# Mutating a minibinder against an RCK domain protein

The target is an RCK N-terminal domain-containing protein from Candidatus Peregrinibacteria, possibly a single domain of the full protein. The site spans several helices, strands and loops, mixing hydrophobic side chains with polar and charged ones.

Target sequence: MLLLLIGSGTVGRDAIIERFLNSHPDWRFVSVDDQEEVFLELPEEEQDDPEKGIVAVDTREFFVTTILQCTQKLQEQNLHIIAACDDLPEHLFTLMRSTLGNNLLIIHIGGVHSVEKGKEELYDHFIDTKTTSVKDAQIQLSKLIQTP

Starting 64-residue binder: SAKDIKKKERLSIDTQVIKNLEEIIKKYEKQGKTDSREYKSYVRLVEKFKKRFADPDSPVNLLN

Folding the sequences together gives this model.
């Protein structure tokens, strides 16, 4: 299963994830944003043009695809992924939904105005970190992964 | 043999990235595009991820 948290990377989000992992030893954490840093670093000896287009791959889509593949492989071992990123383009929501179906939960974490009008349907659940404690947010996530 | 037992034990984002990049590299090689800047960039990225994954001092986030 993949549990994806989308929203500004704040102390609240990281704390929620830490509590969730402590309560769920069959889950592993992956940060989408942290993985991109290695991909964007080009060797100095090849620096003629550090343009991202040289790699000819959308970096965010590449790592989302990688996480989806790992999620599917881990299902055979009854292991699951909780992942985090600040934002994703809409076509990657479609890709994730088509790949994992019911084995996916996409959660918005953040303030009330951070969700673009008309795009609320992209998410399965909303946690407003201004009105929800870290503990209560973690409890909500723990309930959602138990839902049939 | 004992080698077969180890095949499933090391899943990480890095190993999956290496596998995916190697598939792209193979496609470029089949198409004869080994002189392209894209091909050379993919080869360097694979080397970089392999070096990081093999480094005992680097944190490796094993998923299994």
């Amino acid at each position: 299963m993949l549990l994806l948290l989308i929203g500004s990377g704040t102390v609240g989000r990281d704390a929620i994830i830490e509590r969730f992992l402590n309560s769920h030893p069959d889950w592993r954490f992956v940060s989408v944003d942290d993985q991109e840093e290695v991909f964007l670093e080009l060797p100095e000896e090849e620096q003629d043009d550090p343009e991202k287009g040289i790699v000819a791959v959308d970096t965010r889509e590449f790592f989302v695809t990688t996480i989806l593949q790992c999620t599917q492989k881990l299902q055979e071992q009854n292991l699951h992924i909780i992942a985090a990123c600040d934002d994703l383009p809409e076509h990657l929501f479609t890709l994730m939904r088509s790949t994992l179906g019911n084995n996916l939960l996409i959660i918005h974490i953040g303030g009330v105005h951070s969700v673009e009008k008309g795009k609320e349907e992209l998410y399965d659940h909303f946690i407003d970190t201004k009105t929800t404690s870290v503990k209560d947010a973690q409890i909500q996530l723990s309930k959602l992964i138990q839902t049939p | 043999s004992a080698k077969d037992i180890k095949k499933k034990e090391r899943l990480s984002i890095d190993t999956q990235v290496i596998k995916n990049l190697e598939e792209i590299i193979k496609k470029y090689e089949k198409q004869g595009k080994t002189d392209s800047r894209e091909y050379k960039s993919y080869v360097r990225l694979v080397e970089k991820f392999k070096k990081r994954f093999a480094d005992p001092d680097s944190p490796v986030n094993l998923l299994n």

All structures and outcomes here came from computation, and real binding may differ. Each design was made from, and compared with, the best so far, called the working design.

## N20L

Mutating N20 in the binder's first helix to leucine was predicted to weaken binding sharply. The asparagine had rested against target F62 and hydrogen-bonded to T66 and Q69. Leucine cannot form those bonds, which may explain why the variant could not be placed reliably.

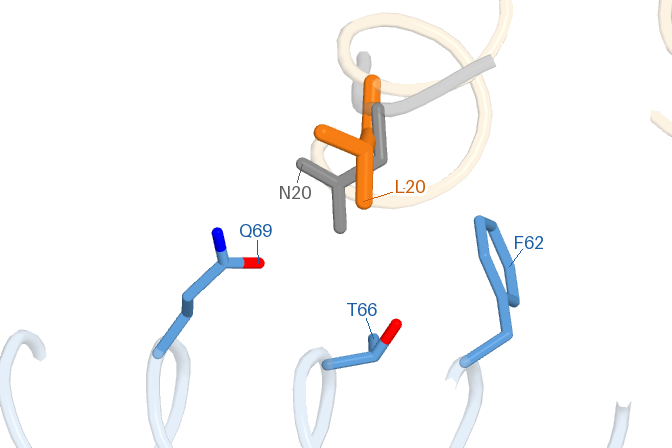
N20L overlaid on the earlier pose near target F62, T66 and Q69, with the old side chain gray, the new one orange and target residues blue. These views use one predicted model apiece and draw its polar contacts as dashes; a bond that most other predictions lack is treated as absent in the text.

## N20Y

With N20Y, computed binding also fell steeply, and no convincing complex emerged. Tyrosine has a hydroxyl, but at the far end of a bulky ring. Together, the two substitutions suggested that target T66 and Q69 favor a compact polar partner.

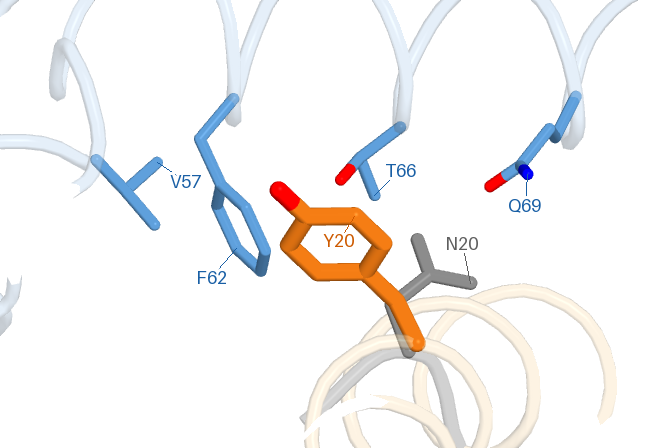
N20Y overlaid on the earlier pose near target V57, F62, T66 and Q69.

## L21E and R37Y

The modelled interface deteriorated badly with L21E and R37Y, leaving the binder's position uncertain. Binder L21 had lain against target F62, while R37 in the second helix only grazed E46, D48 and D49. A charge beside F62 seemed the likelier problem, but neither mutation was tested alone.

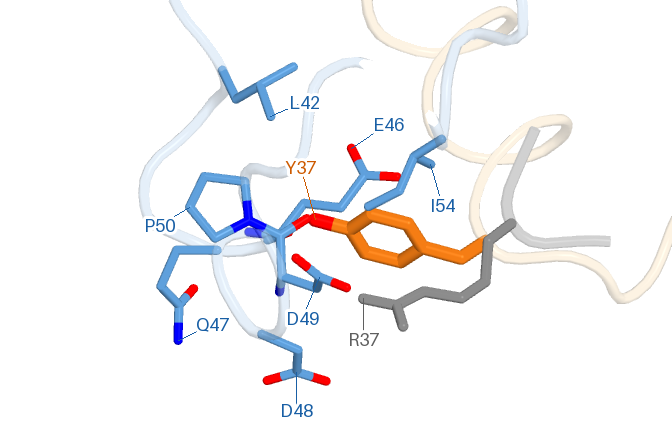
R37Y overlaid on the earlier pose near target L42, E46, D48, D49 and I54.

## I13V and R52L

Pairing I13V with R52L was predicted to weaken binding greatly. The binder's I13, in a loop, had contacted target V30, Q35 and T66, and its R52 had leaned on V38. Both replacements shortened a contacting side chain, but without a trustworthy pose their effects could not be separated.

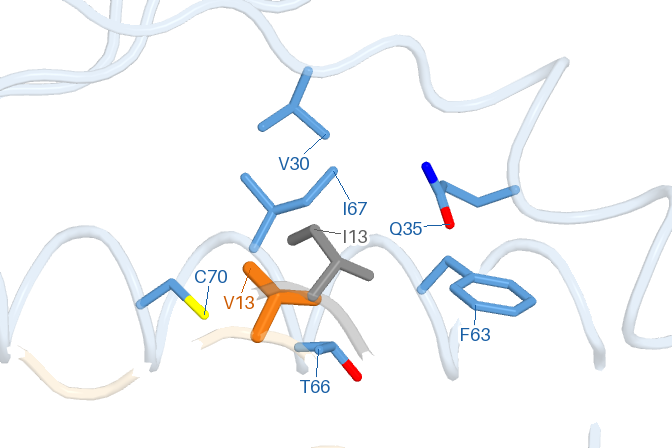
I13V overlaid on the earlier pose near target V30, Q35, T66 and C70.

## R37H

R37H left computed binding about the same. Where arginine had skimmed the surface, histidine met target E46 and K52 and hydrogen-bonded to the K52 backbone. These extra contacts brought no evident benefit, so the starting binder remained the working design.

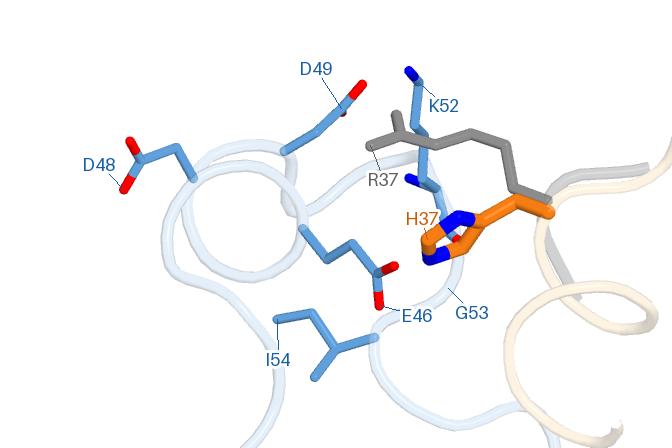
R37H near target E46, D48, D49 and K52.

## D4G

D4G, in the binder's N-terminal loop, was predicted to strengthen binding. Aspartate had made no lasting contact, and glycine only brushed target E18. However, neighboring binder I5 gained contacts with target I17, E18 and L21, while binder L11 and I13 lost some of theirs. Added flexibility, or removing a negative charge near E18, may have let the loop settle. D4G was carried forward.

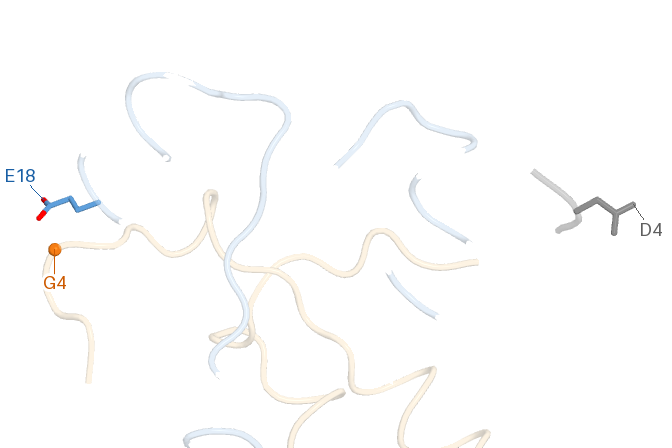
D4G near target E18, with the old binder overlaid on the new pose.

## Q16Y and V17P

Computed binding dropped heavily with Q16Y and V17P, and no dependable pose was found. Binder Q16 had hydrogen-bonded to target Q69 and K73, while V17 sat against F62 and F63. Tyrosine could have disrupted the bonds, and proline, lacking a backbone NH, could have distorted the first helix.

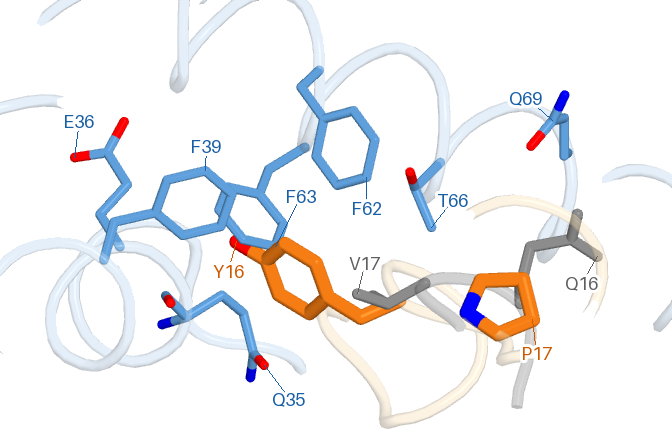
Q16Y and V17P overlaid on the earlier pose near target F62, F63, T66 and Q69.

## F49L and R52M

F49L and R52M together made the modelled interface much worse. Binder F49 had nestled against target V38, F39 and F63, and R52 had hydrogen-bonded to Q35. Neither replacement kept a stable contact. Leucine may have lacked the ring's reach, and methionine lacks arginine's hydrogen-bond donors, though either loss could have dominated.

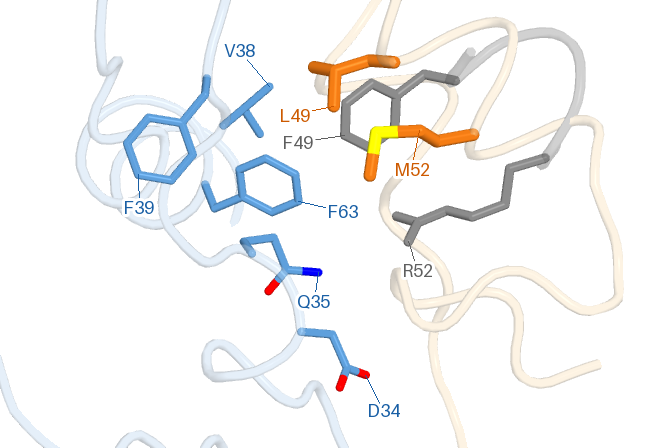
F49L and R52M near target Q35, V38, F39 and F63.

## L45F

L45F was predicted to leave binding essentially unchanged. Leucine had touched target F39 and L42, whereas phenylalanine kept only F39, which binder L21 now also reached. A larger hydrophobic group apparently offered no net advantage and was not kept.

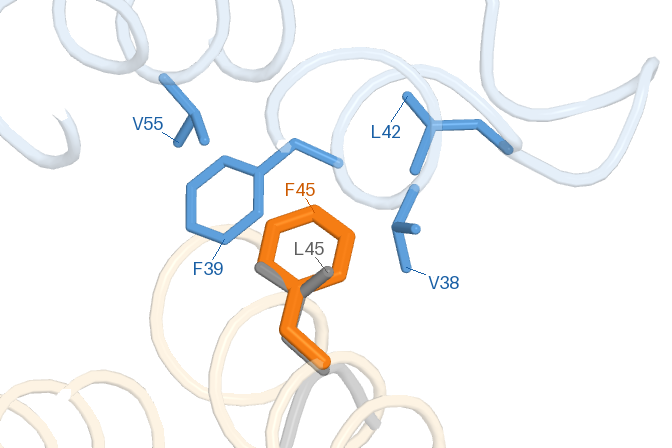
L45F near target V38, F39, L42 and V55.

## R44Y

The modelled interface held steady with R44Y. Tyrosine preserved contacts with target L42 and P43, trading arginine's salt bridge to E46 for a hydrogen bond to the E41 backbone. The exchange may have been roughly even, and the working design retained arginine.

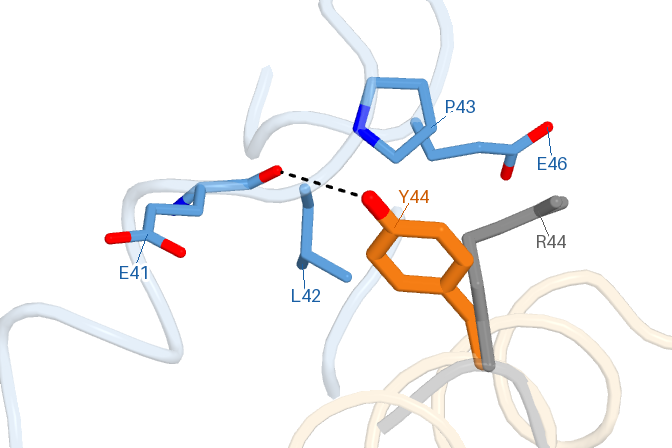
R44Y near target E41, L42, P43 and E46.

## E9Y

Computed binding went up with E9Y in the binder's N-terminal loop. Glutamate had touched target L21 and formed a backbone-to-backbone hydrogen bond with F29. Tyrosine kept both, added packing against E18 and N22, and hydrogen-bonded to N22. The backbone of binder K6 also bonded to target E18, although some other loop contacts disappeared. A neutral ring probably suited this helix face better than another acid near E18. E9Y joined D4G in the working design.

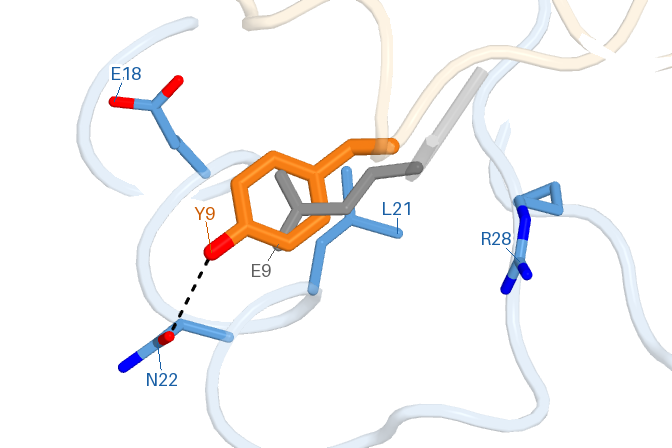
E9Y near target E18, L21, N22 and R28.

## D14F

D14F, in the binder's first helix, was predicted to weaken binding substantially. Phenylalanine pressed against target Q35, which aspartate had hardly reached. Meanwhile, binder R52 lost its hydrogen bond to Q35, and binder Q16 lost its packing on target Q69. The ring may have disturbed its neighbors, though these shifts did not clearly explain so large a drop.

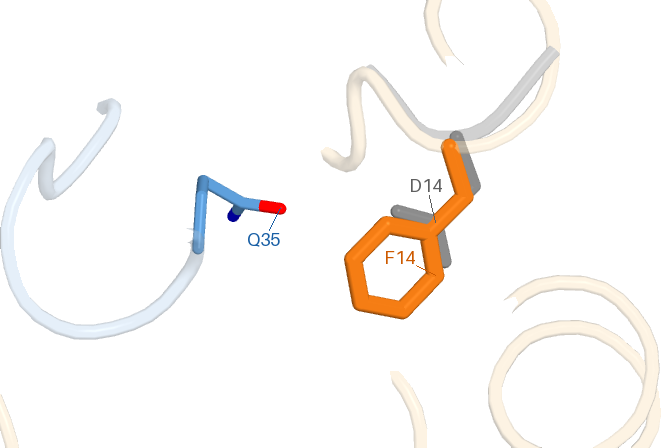
D14F beside target Q35.

## S41T

S41T made little difference to computed binding. Serine had only glancing contacts, and threonine's extra methyl group let it pack against target V55. Binder K48, however, lost contact with target E41. The working design kept serine.

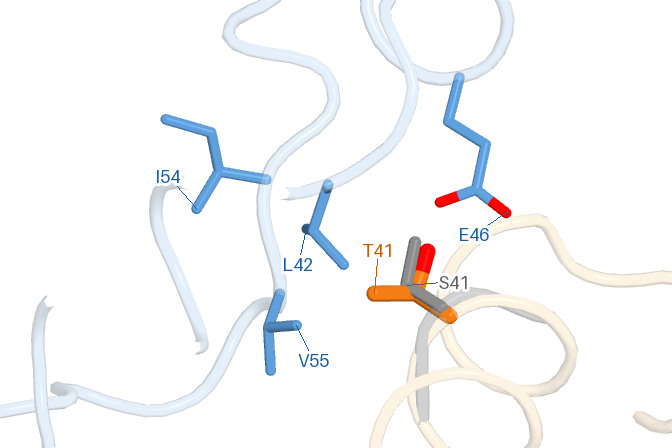
S41T near target L42, E46, I54 and V55.

## I13T

The modelled interface deteriorated with I13T. Threonine still touched target V30 and C70 but lost Q35, and binder V17 and I24 lost contact with target F63 and F62, respectively. New contacts elsewhere did not compensate. This partly hydrophobic spot seemed to prefer isoleucine's larger nonpolar side chain, consistent with the earlier design containing I13V.

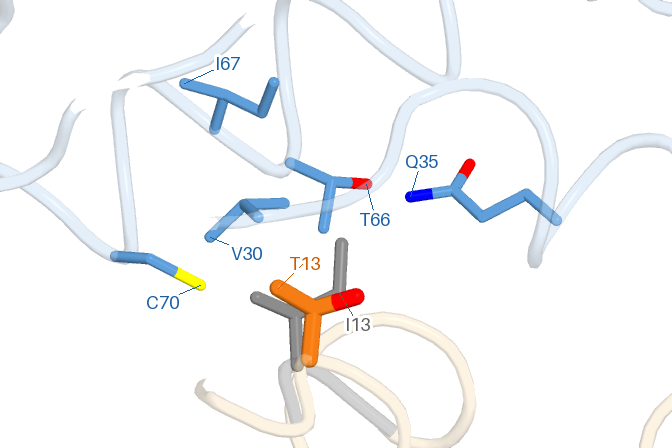
I13T near target V30, Q35, T66, I67 and C70.

## Y42V and L45K

Combining Y42V and L45K in the second helix was predicted to strengthen binding. Valine gave up tyrosine's contacts with target V55 and V57 and merely grazed A56. Lysine lost leucine's contacts with target V38 and L42, but stayed against F39 and hydrogen-bonded to its backbone.

Elsewhere, binder R37 gained target E51 and I54, binder L21 reached F39, and binder R44 lost its salt bridge. The helix may have found a better seat, with lysine supplying both a hydrocarbon stem and a polar tip. Neither mutation could be credited alone, and both were carried forward.

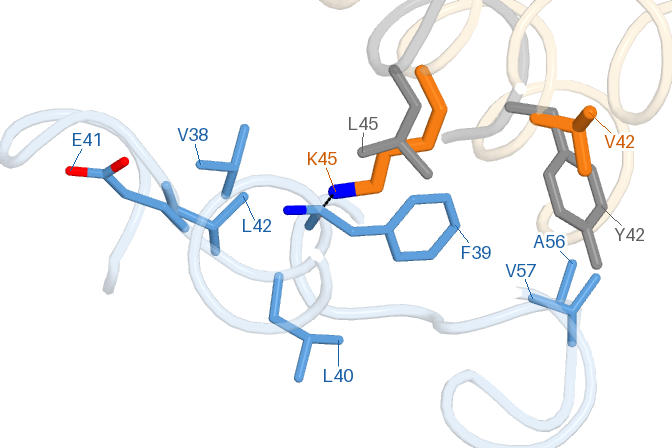
Y42V and L45K near target V38, F39, L42, A56 and V57.

## I5T

I5T lowered computed binding. Isoleucine had packed against target I17 and F29, whereas threonine held no persistent contact, and binder K6 lost its backbone bond to target E18. The smaller, more polar side chain probably loosened the loop, so isoleucine stayed.

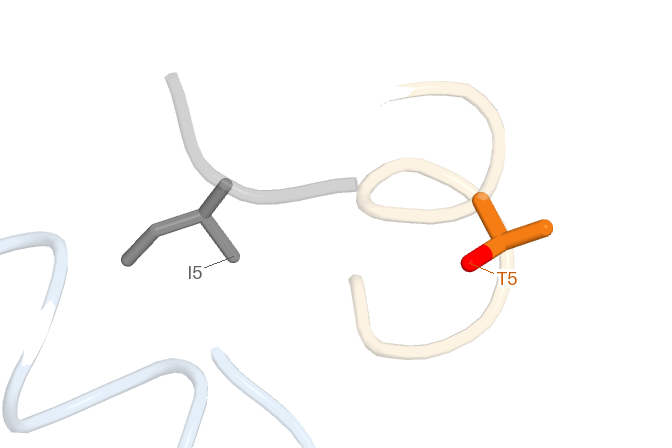
I5T, with the old binder overlaid on the new pose and no target residue close enough to draw.

## The resulting binder

The best design carried D4G, E9Y, Y42V and L45K. Its interface was modelled with confidence, and its predicted binding was far stronger than the starting binder's.

Final sequence: SAKGIKKKYRLSIDTQVIKNLEEIIKKYEKQGKTDSREYKSVVRKVEKFKKRFADPDSPVNLLN

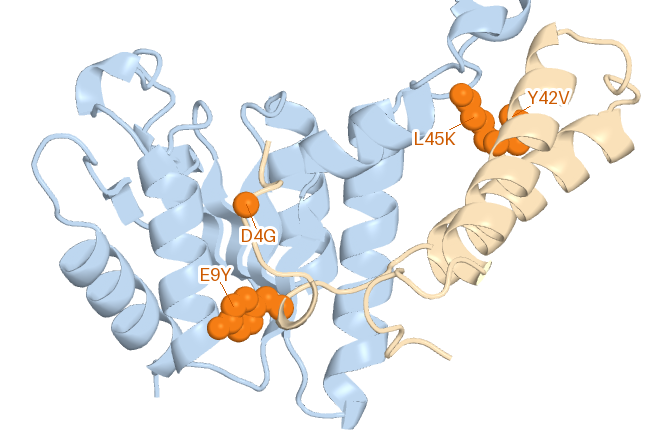
The final complex, with the target pale blue, the binder pale orange and side chains that differ from the start as orange spheres.

## What this target wants

In the binder's N-terminal loop, the predictions favored glycine at position 4 and isoleucines at 5 and 13, facing target I17/F29 and V30/C70. At 9, they favored a tyrosine covering target E18 and L21 and bonding to N22.

In the first helix, they favored a small polar N20 for target T66 and Q69. Less certainly, since these were changed only in pairs, they supported keeping binder Q16 for its hydrogen bonds and hydrophobic V17 and L21 against the target's phenylalanines.

In the second helix, they favored V42 together with K45, and retaining aromatic F49 and hydrogen-bonding R52 near target V38, F39 and Q35. Binder positions 37, 41 and 44 each tolerated a substitution without benefit.

The predictions argued against threonine at 5 or 13, leucine or tyrosine at 20, and phenylalanine at 14. Proline at 17 and an acid at 21 also looked risky, though neither was tested on its own.